# Side-chain chemistry at a strand edge of THEM4

An exposed β-strand edge poses a mixed chemical problem. Its backbone calls for precisely placed hydrogen bonds, while its side chains interleave hydrocarbon with charge. The site considered here, on the acyl-coenzyme A thioesterase THEM4 from Solirubrobacterales, combines such an edge with a partly hydrophobic helical surface. A computational model judges predicted interfaces throughout, so neither structures nor outcomes are measurements.

Target sequence: MGLRLRVDGDRVRGNVRFDRRQEGAPGFAHGGAVATVLDDALGSVLILIERPAVTANLNVDFRAPAFLHHDLDIEAWCEQTDGRKLHLAGRLLDGETVLAEARGLFIEVDVDHFRRGGRELPEPWVSWAGRSAGD

Starting minibinder, 75 residues: SKRERLLRKAKEIVDRRIEEFKRETGEEVRLEVEIEPDGDGYEPVVYLKGKSFSFLAFMFHIEVYREVLEFVERQ

Predicted complex (target, then binder):
Amino acid sequence: MGLRLRVDGDRVRGNVRFDRRQEGAPGFAHGGAVATVLDDALGSVLILIERPAVTANLNVDFRAPAFLHHDLDIEAWCEQTDGRKLHLAGRLLDGETVLAEARGLFIEVDVDHFRRGGRELPEPWVSWAGRSAGD
Amino acid sequence: SKRERLLRKAKEIVDRRIEEFKRETGEEVRLEVEIEPDGDGYEPVVYLKGKSFSFLAFMFHIEVYREVLEFVERQ
Repeated sequence: MGLRLRVDGDRVRGNVRFDRRQEGAPGFAHGGAVATVLDDALGSVLILIERPAVTANLNVDFRAPAFLHHDLDIEAWCEQTDGRKLHLAGRLLDGETVLAEARGLFIEVDVDHFRRGGRELPEPWVSWAGRSAGD
Repeated sequence: SKRERLLRKAKEIVDRRIEEFKRETGEEVRLEVEIEPDGDGYEPVVYLKGKSFSFLAFMFHIEVYREVLEFVERQ
């Protein structure tokens, strides 16, 4: 499986090509692989807009099957913000055909604790482990 | 050509930053850079490549993209 992501203004765009390692039904990528690439695209949007956050909800609507070995397009963006709630969206396309759509609710977190310990991250990479809300 | 010179220098920036990232974090990250026409000039495109990405990899990608963009814009 190949995934490439790039910055395009306030959006993240990219390409994905599934192979037999992501096969679900014969000739098609399984839904978990589709969800994974969409989740990565949404995550990169958070960094692009400089609002680190944790996932509260991720919803993926599967609209059409994703053929293996096709050059698919992926895009992601921030649709709306409401205080610390960030509503992100993304889609996977084959040409102009929408294959899947993602919507994510993310809750913005304080980055100061992450930056304090960020140079020497623990063995598990933890996006929110260094944050403390109450002190 | 001007595009080729920009590409070579952009690749030097990217390669240097990847080595720094590996030295500082112990992580390997794959970036590819291209220079594309943009109206009367050029714009860089920096791809982050892989199967999945850590938060740190996303931060690094954006930092490198902005550095390459600043370089190209000064030309």

The binder's second strand pairs with the target strand around Leu3 to Arg6, and its second helix lies against the target's Asp40 to Ile47. All mutations are in the binder. Each mutant is made from, and compared with, the reference, meaning the best design so far.

## Asparagine in place of Phe53

Phe53, in a binder loop, rests on the target's Leu3 and Leu5. With asparagine there, the modelled interaction gets weaker. The amide leaves both leucines and only grazes the target's Asp40, probably because it is too small and polar to cover them.

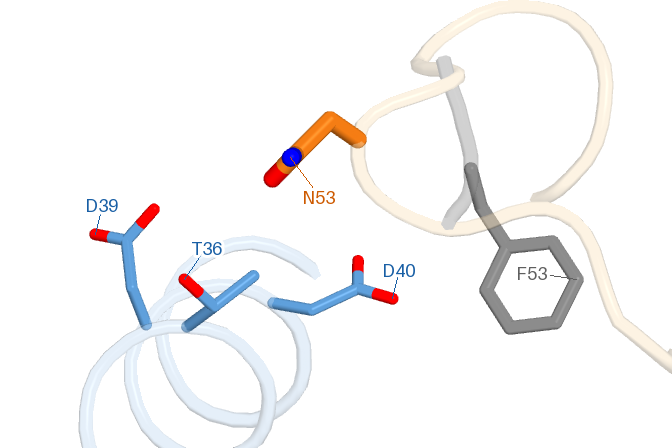
Asparagine in place of Phe53 near the target's Thr36, Asp39 and Asp40, with the old binder laid onto the new pose; close-ups show old side chains gray, new ones orange and target residues blue. Each close-up shows one of several predicted models, with close polar atoms joined by dashes; the discussion ignores those that don't recur across predictions.

## Threonine in place of Leu48

The binder's Leu48, in the second strand, forms a backbone hydrogen bond with the target's Leu5. Threonine makes the modelled interaction much weaker, and no reliable pose emerges. Since threonine offers the same backbone groups, the leucine side chain may be needed to hold the strand in position.

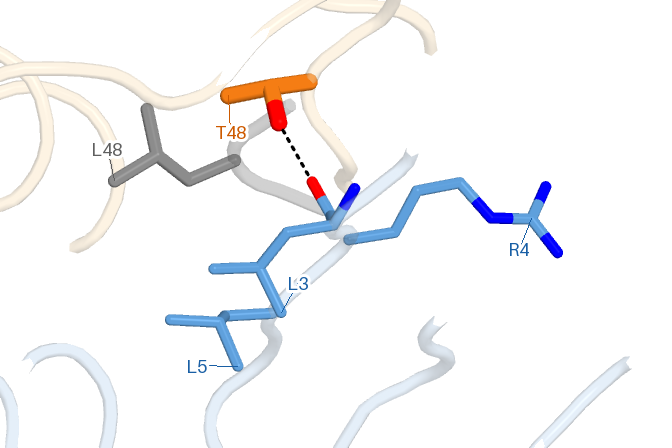
Threonine in place of Leu48, with the target's Leu3, Arg4 and Leu5.

## Glycine in place of Glu32

From the binder's first strand, Glu32 makes a salt bridge with the target's Arg4. The modelled interaction weakens sharply with glycine, and the mutant cannot be placed with confidence. Glycine removes the charge but also favors strands poorly, so a loosened sheet is a possible cause.

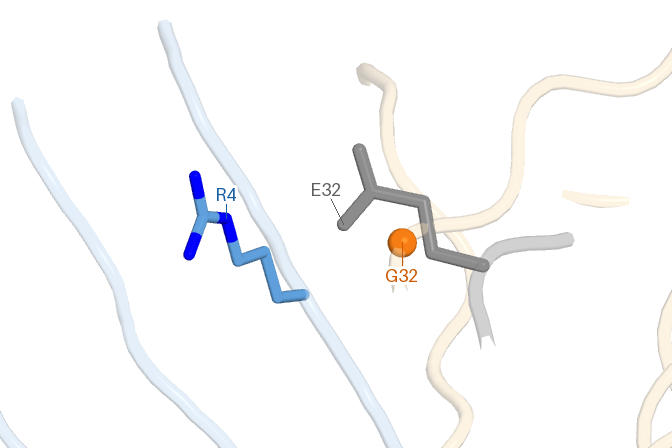
Glycine in place of Glu32, with the target's Arg4.

## Tryptophan in place of Tyr47

Tyr47, on the pairing strand, lies against the target's Arg4 and Arg6. With tryptophan the modelled interaction gets stronger, and this mutant becomes the reference. The indole keeps both arginines and also reaches the target's Leu5, its broader face plausibly suiting their long chains and flat cationic ends. The Glu32 salt bridge disappears, which suggests that glycine there cost more than an ion pair.

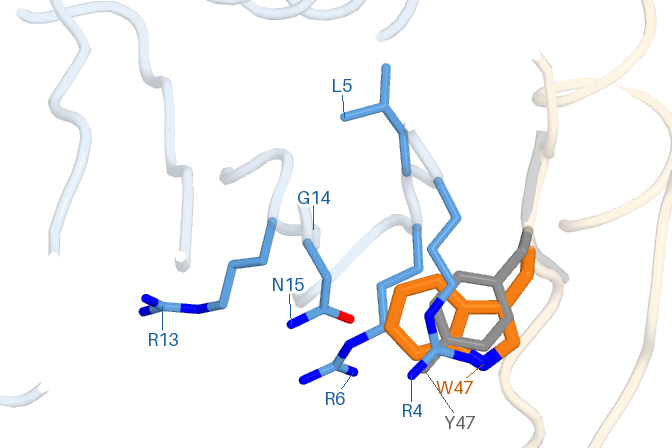
Tryptophan in place of Tyr47, with the target's Arg4 to Arg6 and Arg13 to Asn15.

## Aspartate in place of His61

His61, in the binder's second helix, leans on the target's Arg6. Aspartate leaves the modelled interaction far weaker, with no dependable pose. Although an acid might seem a natural partner for arginine, this position may need the ring's packing or may be too enclosed for a charge.

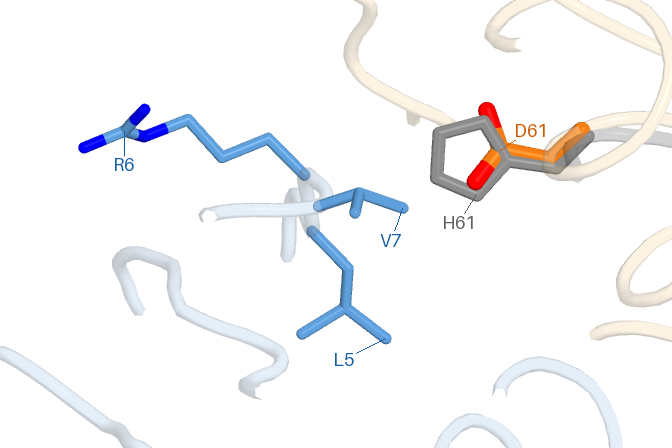
Aspartate in place of His61, laid onto the earlier pose, with the target's Leu5, Arg6 and Val7.

## Leucine in place of Phe53

Here the ring that covers the target's Leu3 and Leu5 gives way to an aliphatic side chain. The modelled interaction gets weaker. Leucine retains Leu5 but misses Leu3, and the binder's Phe58 shifts from the target's Asp40 and Gly43 toward Leu5. Taken with asparagine, this suggests that the position needs reach as well as hydrophobicity.

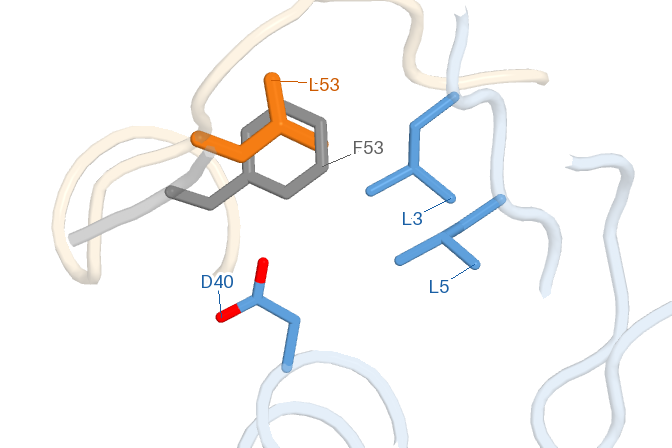
Leucine in place of Phe53, with the target's Leu3, Leu5 and Asp40.

## Tyrosine in place of Glu27

Glu27, in a binder loop, forms a salt bridge with the target's Arg119. Tyrosine leaves the modelled interaction essentially unchanged, and Glu27 stays. The phenol hydrogen-bonds to the arginine and lies against it, apparently an even exchange for the ion pair.

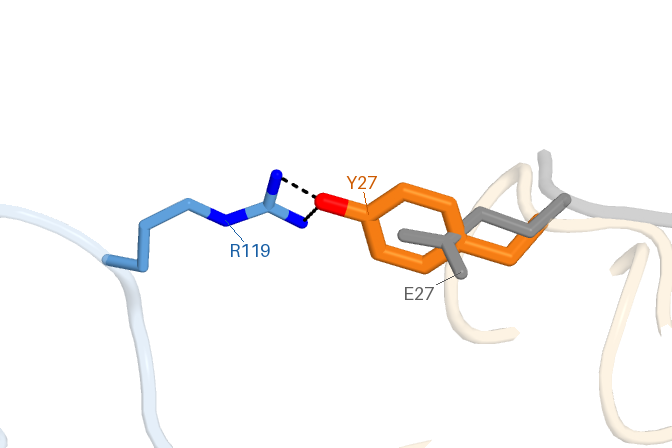
Tyrosine in place of Glu27, with the target's Arg119.

## Glutamate in place of His61

A longer acid now replaces the histidine beside the target's Arg6. The modelled interaction becomes much weaker, and the pose is uncertain. An extra methylene brings no rescue, so aspartate's shortness is unlikely to have been the whole difficulty.

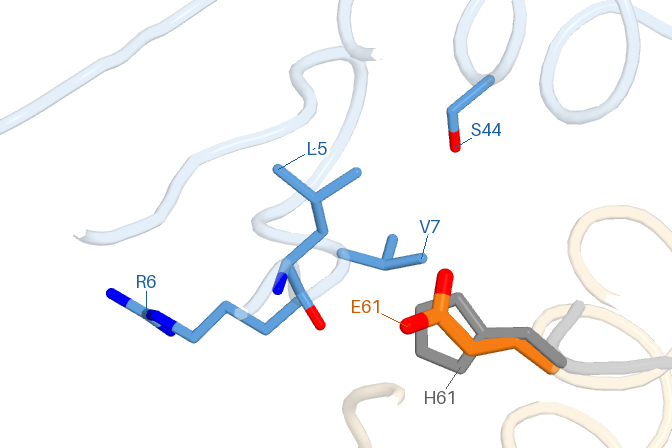
Glutamate in place of His61, laid onto the earlier pose, with the target's Leu5, Arg6, Val7 and Ser44.

## Glutamine in place of Gly50

Gly50 ends the pairing strand with a backbone hydrogen bond to the target's Leu3. Glutamine weakens the modelled interaction greatly. The new residue scarcely meets Leu3, the hydrogen bond is gone, and the binder's Phe53 also leaves that leucine. A polar amide may be unwelcome in this hydrophobic corner.

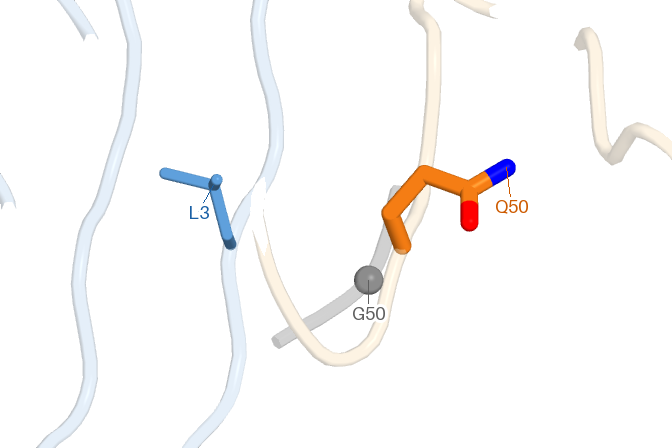
Glutamine in place of Gly50, with the target's Leu3.

## Glutamine in place of Trp47

The reference's Trp47 spans the target's Arg4, Leu5 and Arg6. With glutamine, the modelled interaction is far weaker and no trustworthy pose is found. The order of tryptophan, then tyrosine, then glutamine is consistent with a need for aromatic surface.

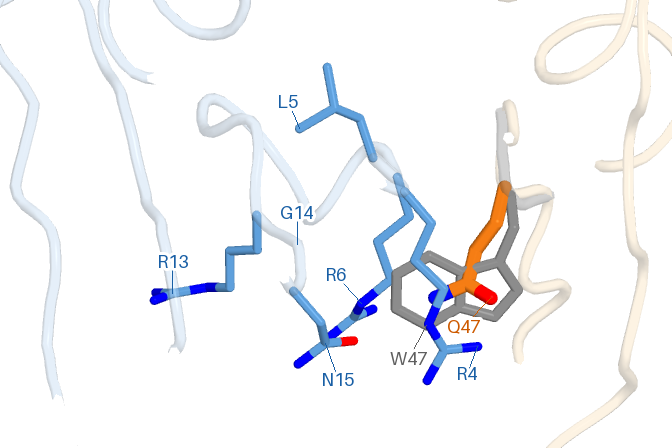
Glutamine in place of Trp47, laid onto the earlier pose, with the target's Arg4 to Arg6 and Arg13 to Asn15.

## Isoleucine in place of Lys49

Lys49, also on the pairing strand, sits against the target's Arg4. Isoleucine makes the modelled interaction stronger and is carried into a new reference. It touches the same arginine, so the contacts alone do not explain the gain. Removing a positive charge beside Arg4 may help, as may the preference of β-branched residues for strands.

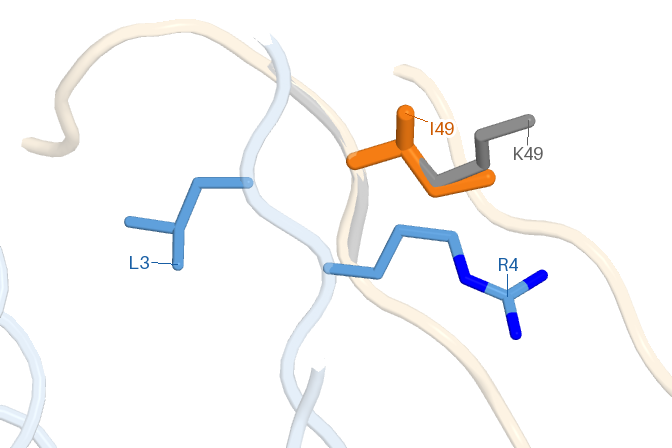
Isoleucine in place of Lys49, with the target's Leu3 and Arg4.

## Arginine in place of Tyr65

Tyr65, in the second helix, covers the target's Val7. The modelled interaction gets weaker with arginine. Val7 is still contacted, but the binder's Ile62 loses the target's Ile47, and its Arg66 loses a hydrogen bond to the backbone of the target's Leu48. A flexible, charged chain may seat the helix less well than a ring does.

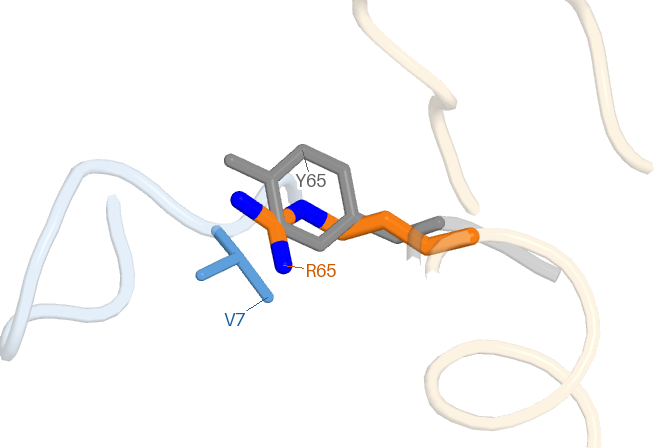
Arginine in place of Tyr65, with the target's Val7.

## Leucine in place of Gly50

The glycine whose backbone bonds to the target's Leu3 now acquires a hydrocarbon side chain. There is no appreciable change in the modelled interaction, so glycine is retained. Leucine preserves the bond and adds side-chain contact with Leu3, while the binder's Phe53 and Phe58 rearrange. Bulk alone therefore seems not to explain the glutamine result.

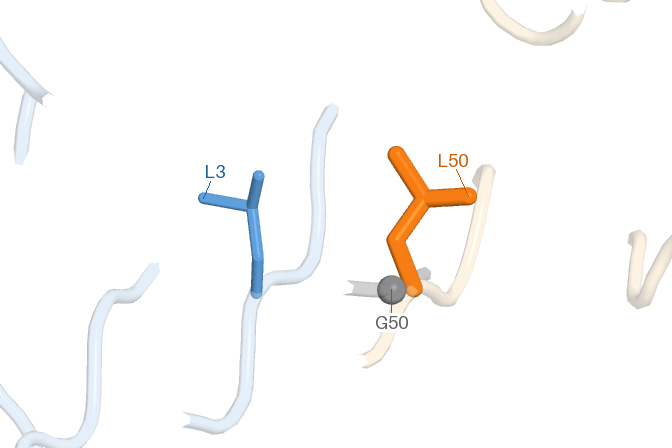
Leucine in place of Gly50, with the target's Leu3.

## Tyrosine in place of Phe55

Phe55, in the second helix, nestles against the target's Gly43, Ile47 and Trp125. The modelled interaction holds steady with tyrosine, and the reference stands. The ring keeps those partners, and its hydroxyl appears to be accommodated without benefit.

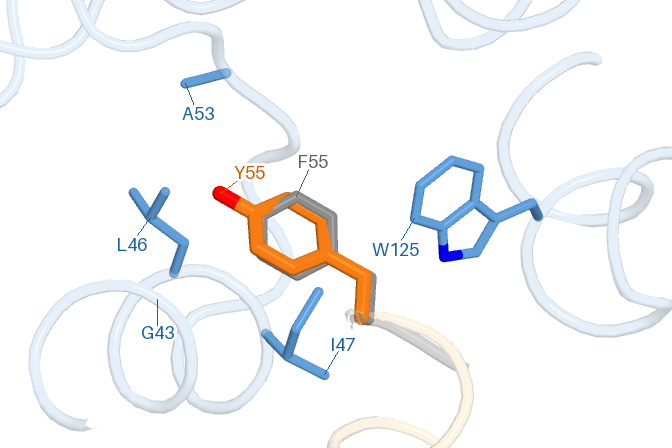
Tyrosine in place of Phe55, with the target's Gly43, Leu46, Ile47, Ala53 and Trp125.

## Glutamate in place of Lys51 and lysine in place of Glu70

The binder's Lys51, in a loop, only brushes the target's Met1 and Asp40, while Glu70, in the second helix, has no lasting target contact. Together the mutations make the modelled interaction stronger, and both enter the reference. Glu51 rests on Met1 and forms a salt bridge with the target's Arg21, which lay near the like-charged Lys51 in the starting design. Lys70 makes no persistent contact. The new ion pair is a plausible explanation, but neither mutation is tested alone.

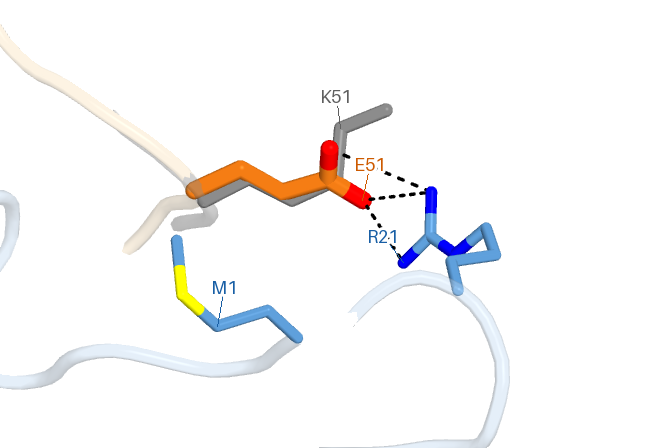
Glutamate in place of Lys51, with the target's Met1 and Arg21.

## Glutamate in place of Ser52

Ser52, next along the loop, has only a glancing contact with the target's Asp40. Glutamate leaves the modelled interaction about the same and is not adopted. It finds no stable partner, presumably because it faces solvent.

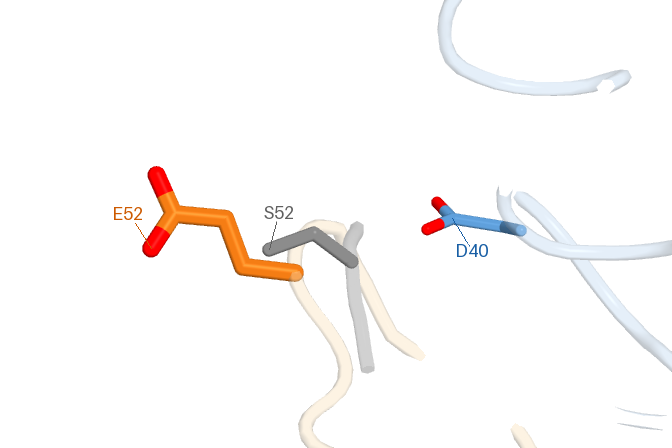
Glutamate in place of Ser52, with the target's Asp40.

## Glutamine in place of Gly50, revisited

Gly50, still bonded to the target's Leu3, is now flanked by Ile49 and Glu51. Glutamine again makes the modelled interaction much weaker. This time the backbone bond survives, so its loss cannot account for both results. Both glutamine mutants, unlike the leucine mutant, separate the binder's Phe53 from Leu3, which points to disturbed hydrophobic packing.

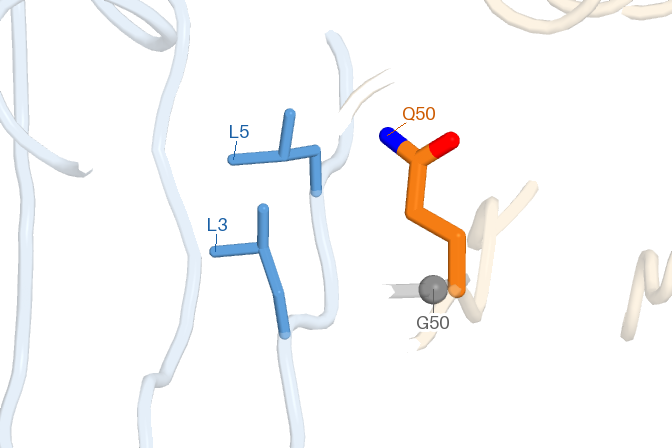
Glutamine in place of Gly50, with the target's Leu3 and Leu5.

## Asparagine in place of His61 and glutamine in place of Glu63

In the second helix, His61 contacts the target's Arg6, and Glu63 skims its Pro124 and Ser127. The double mutant has a far weaker modelled interaction. Asn61 only grazes the target's Leu5 and Arg6, and Gln63 remains marginally in touch with Pro124. The effects cannot be separated, although loss of the histidine ring would also fit both acidic mutants.

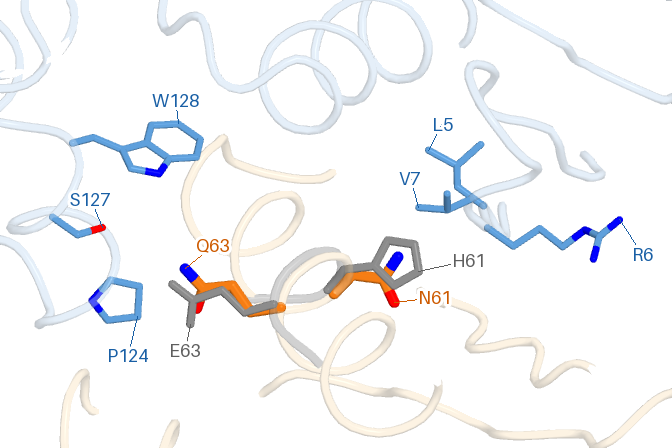
Asparagine in place of His61 and glutamine in place of Glu63, with the target's Leu5 to Val7, Pro124, Ser127 and Trp128.

## Lysine in place of Met59

Met59, in the same helix, lies against the target's Ile47, Trp125 and Trp128. With lysine the modelled interaction is little altered, and methionine remains. Lysine keeps Ile47, loses the tryptophans and approaches the target's like-charged Arg131. The binder's Phe55 gains the target's Pro124 and Trp128, which may compensate.

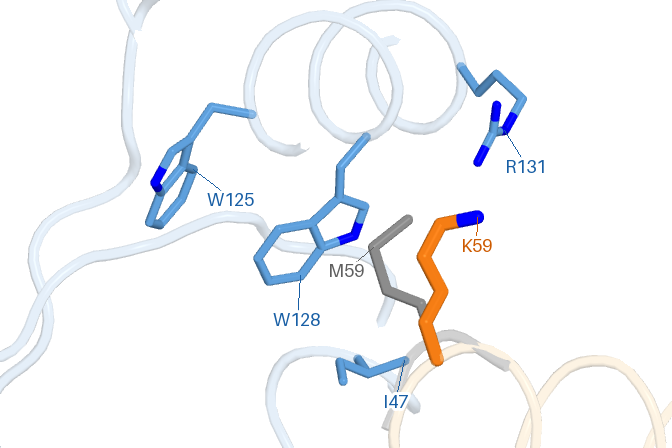
Lysine in place of Met59, with the target's Ile47, Trp125, Trp128 and Arg131.

## The resulting design

The best design overall carries Trp47, Ile49, Glu51 and Lys70. Its modelled interaction is much stronger than that of the starting binder, and its interface is predicted with confidence.

Final sequence: SKRERLLRKAKEIVDRRIEEFKRETGEEVRLEVEIEPDGDGYEPVVWLIGESFSFLAFMFHIEVYREVLKFVERQ

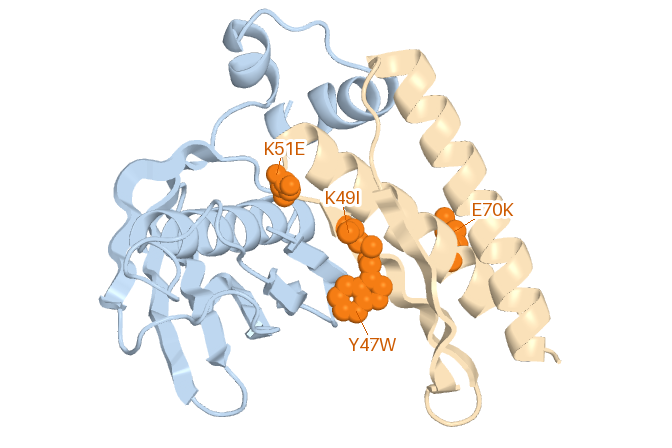
The whole final complex, with the target pale blue, the binder pale orange and side chains that differ from the start shown as orange spheres.

## What the target asks of a binder

The predictions favor a well-supported strand, with backbone hydrogen bonds from binder positions 48 and 50 to the target's Leu5 and Leu3. Along it they favor a large aromatic at 47 across the target's Arg4 and Arg6, leucine at 48, isoleucine over lysine at 49, and glycine or leucine at 50. In the following loop, phenylalanine at 53 covers both target leucines, and glutamate at 51 complements the target's Arg21, though its benefit is seen only together with Lys70.

On the binder's helix, the predictions favor histidine at 61 beside the target's Arg6 and tyrosine at 65 over its Val7. Phe55, Phe58, Met59 and Ile62 surround the target's Ile47, although 58 and 62 are untested. Positions 27, 52, 55 and 59 each tolerate the alternative tried.

The substitutions to avoid, on these predictions, are glycine at 32, threonine at 48, glutamine at 47 or 50, smaller side chains at 53, arginine at 65, and acids or probably asparagine at 61. A nearby target arginine is not sufficient reason to introduce an acid, since at this site the modelled interaction often favors a ring beside it.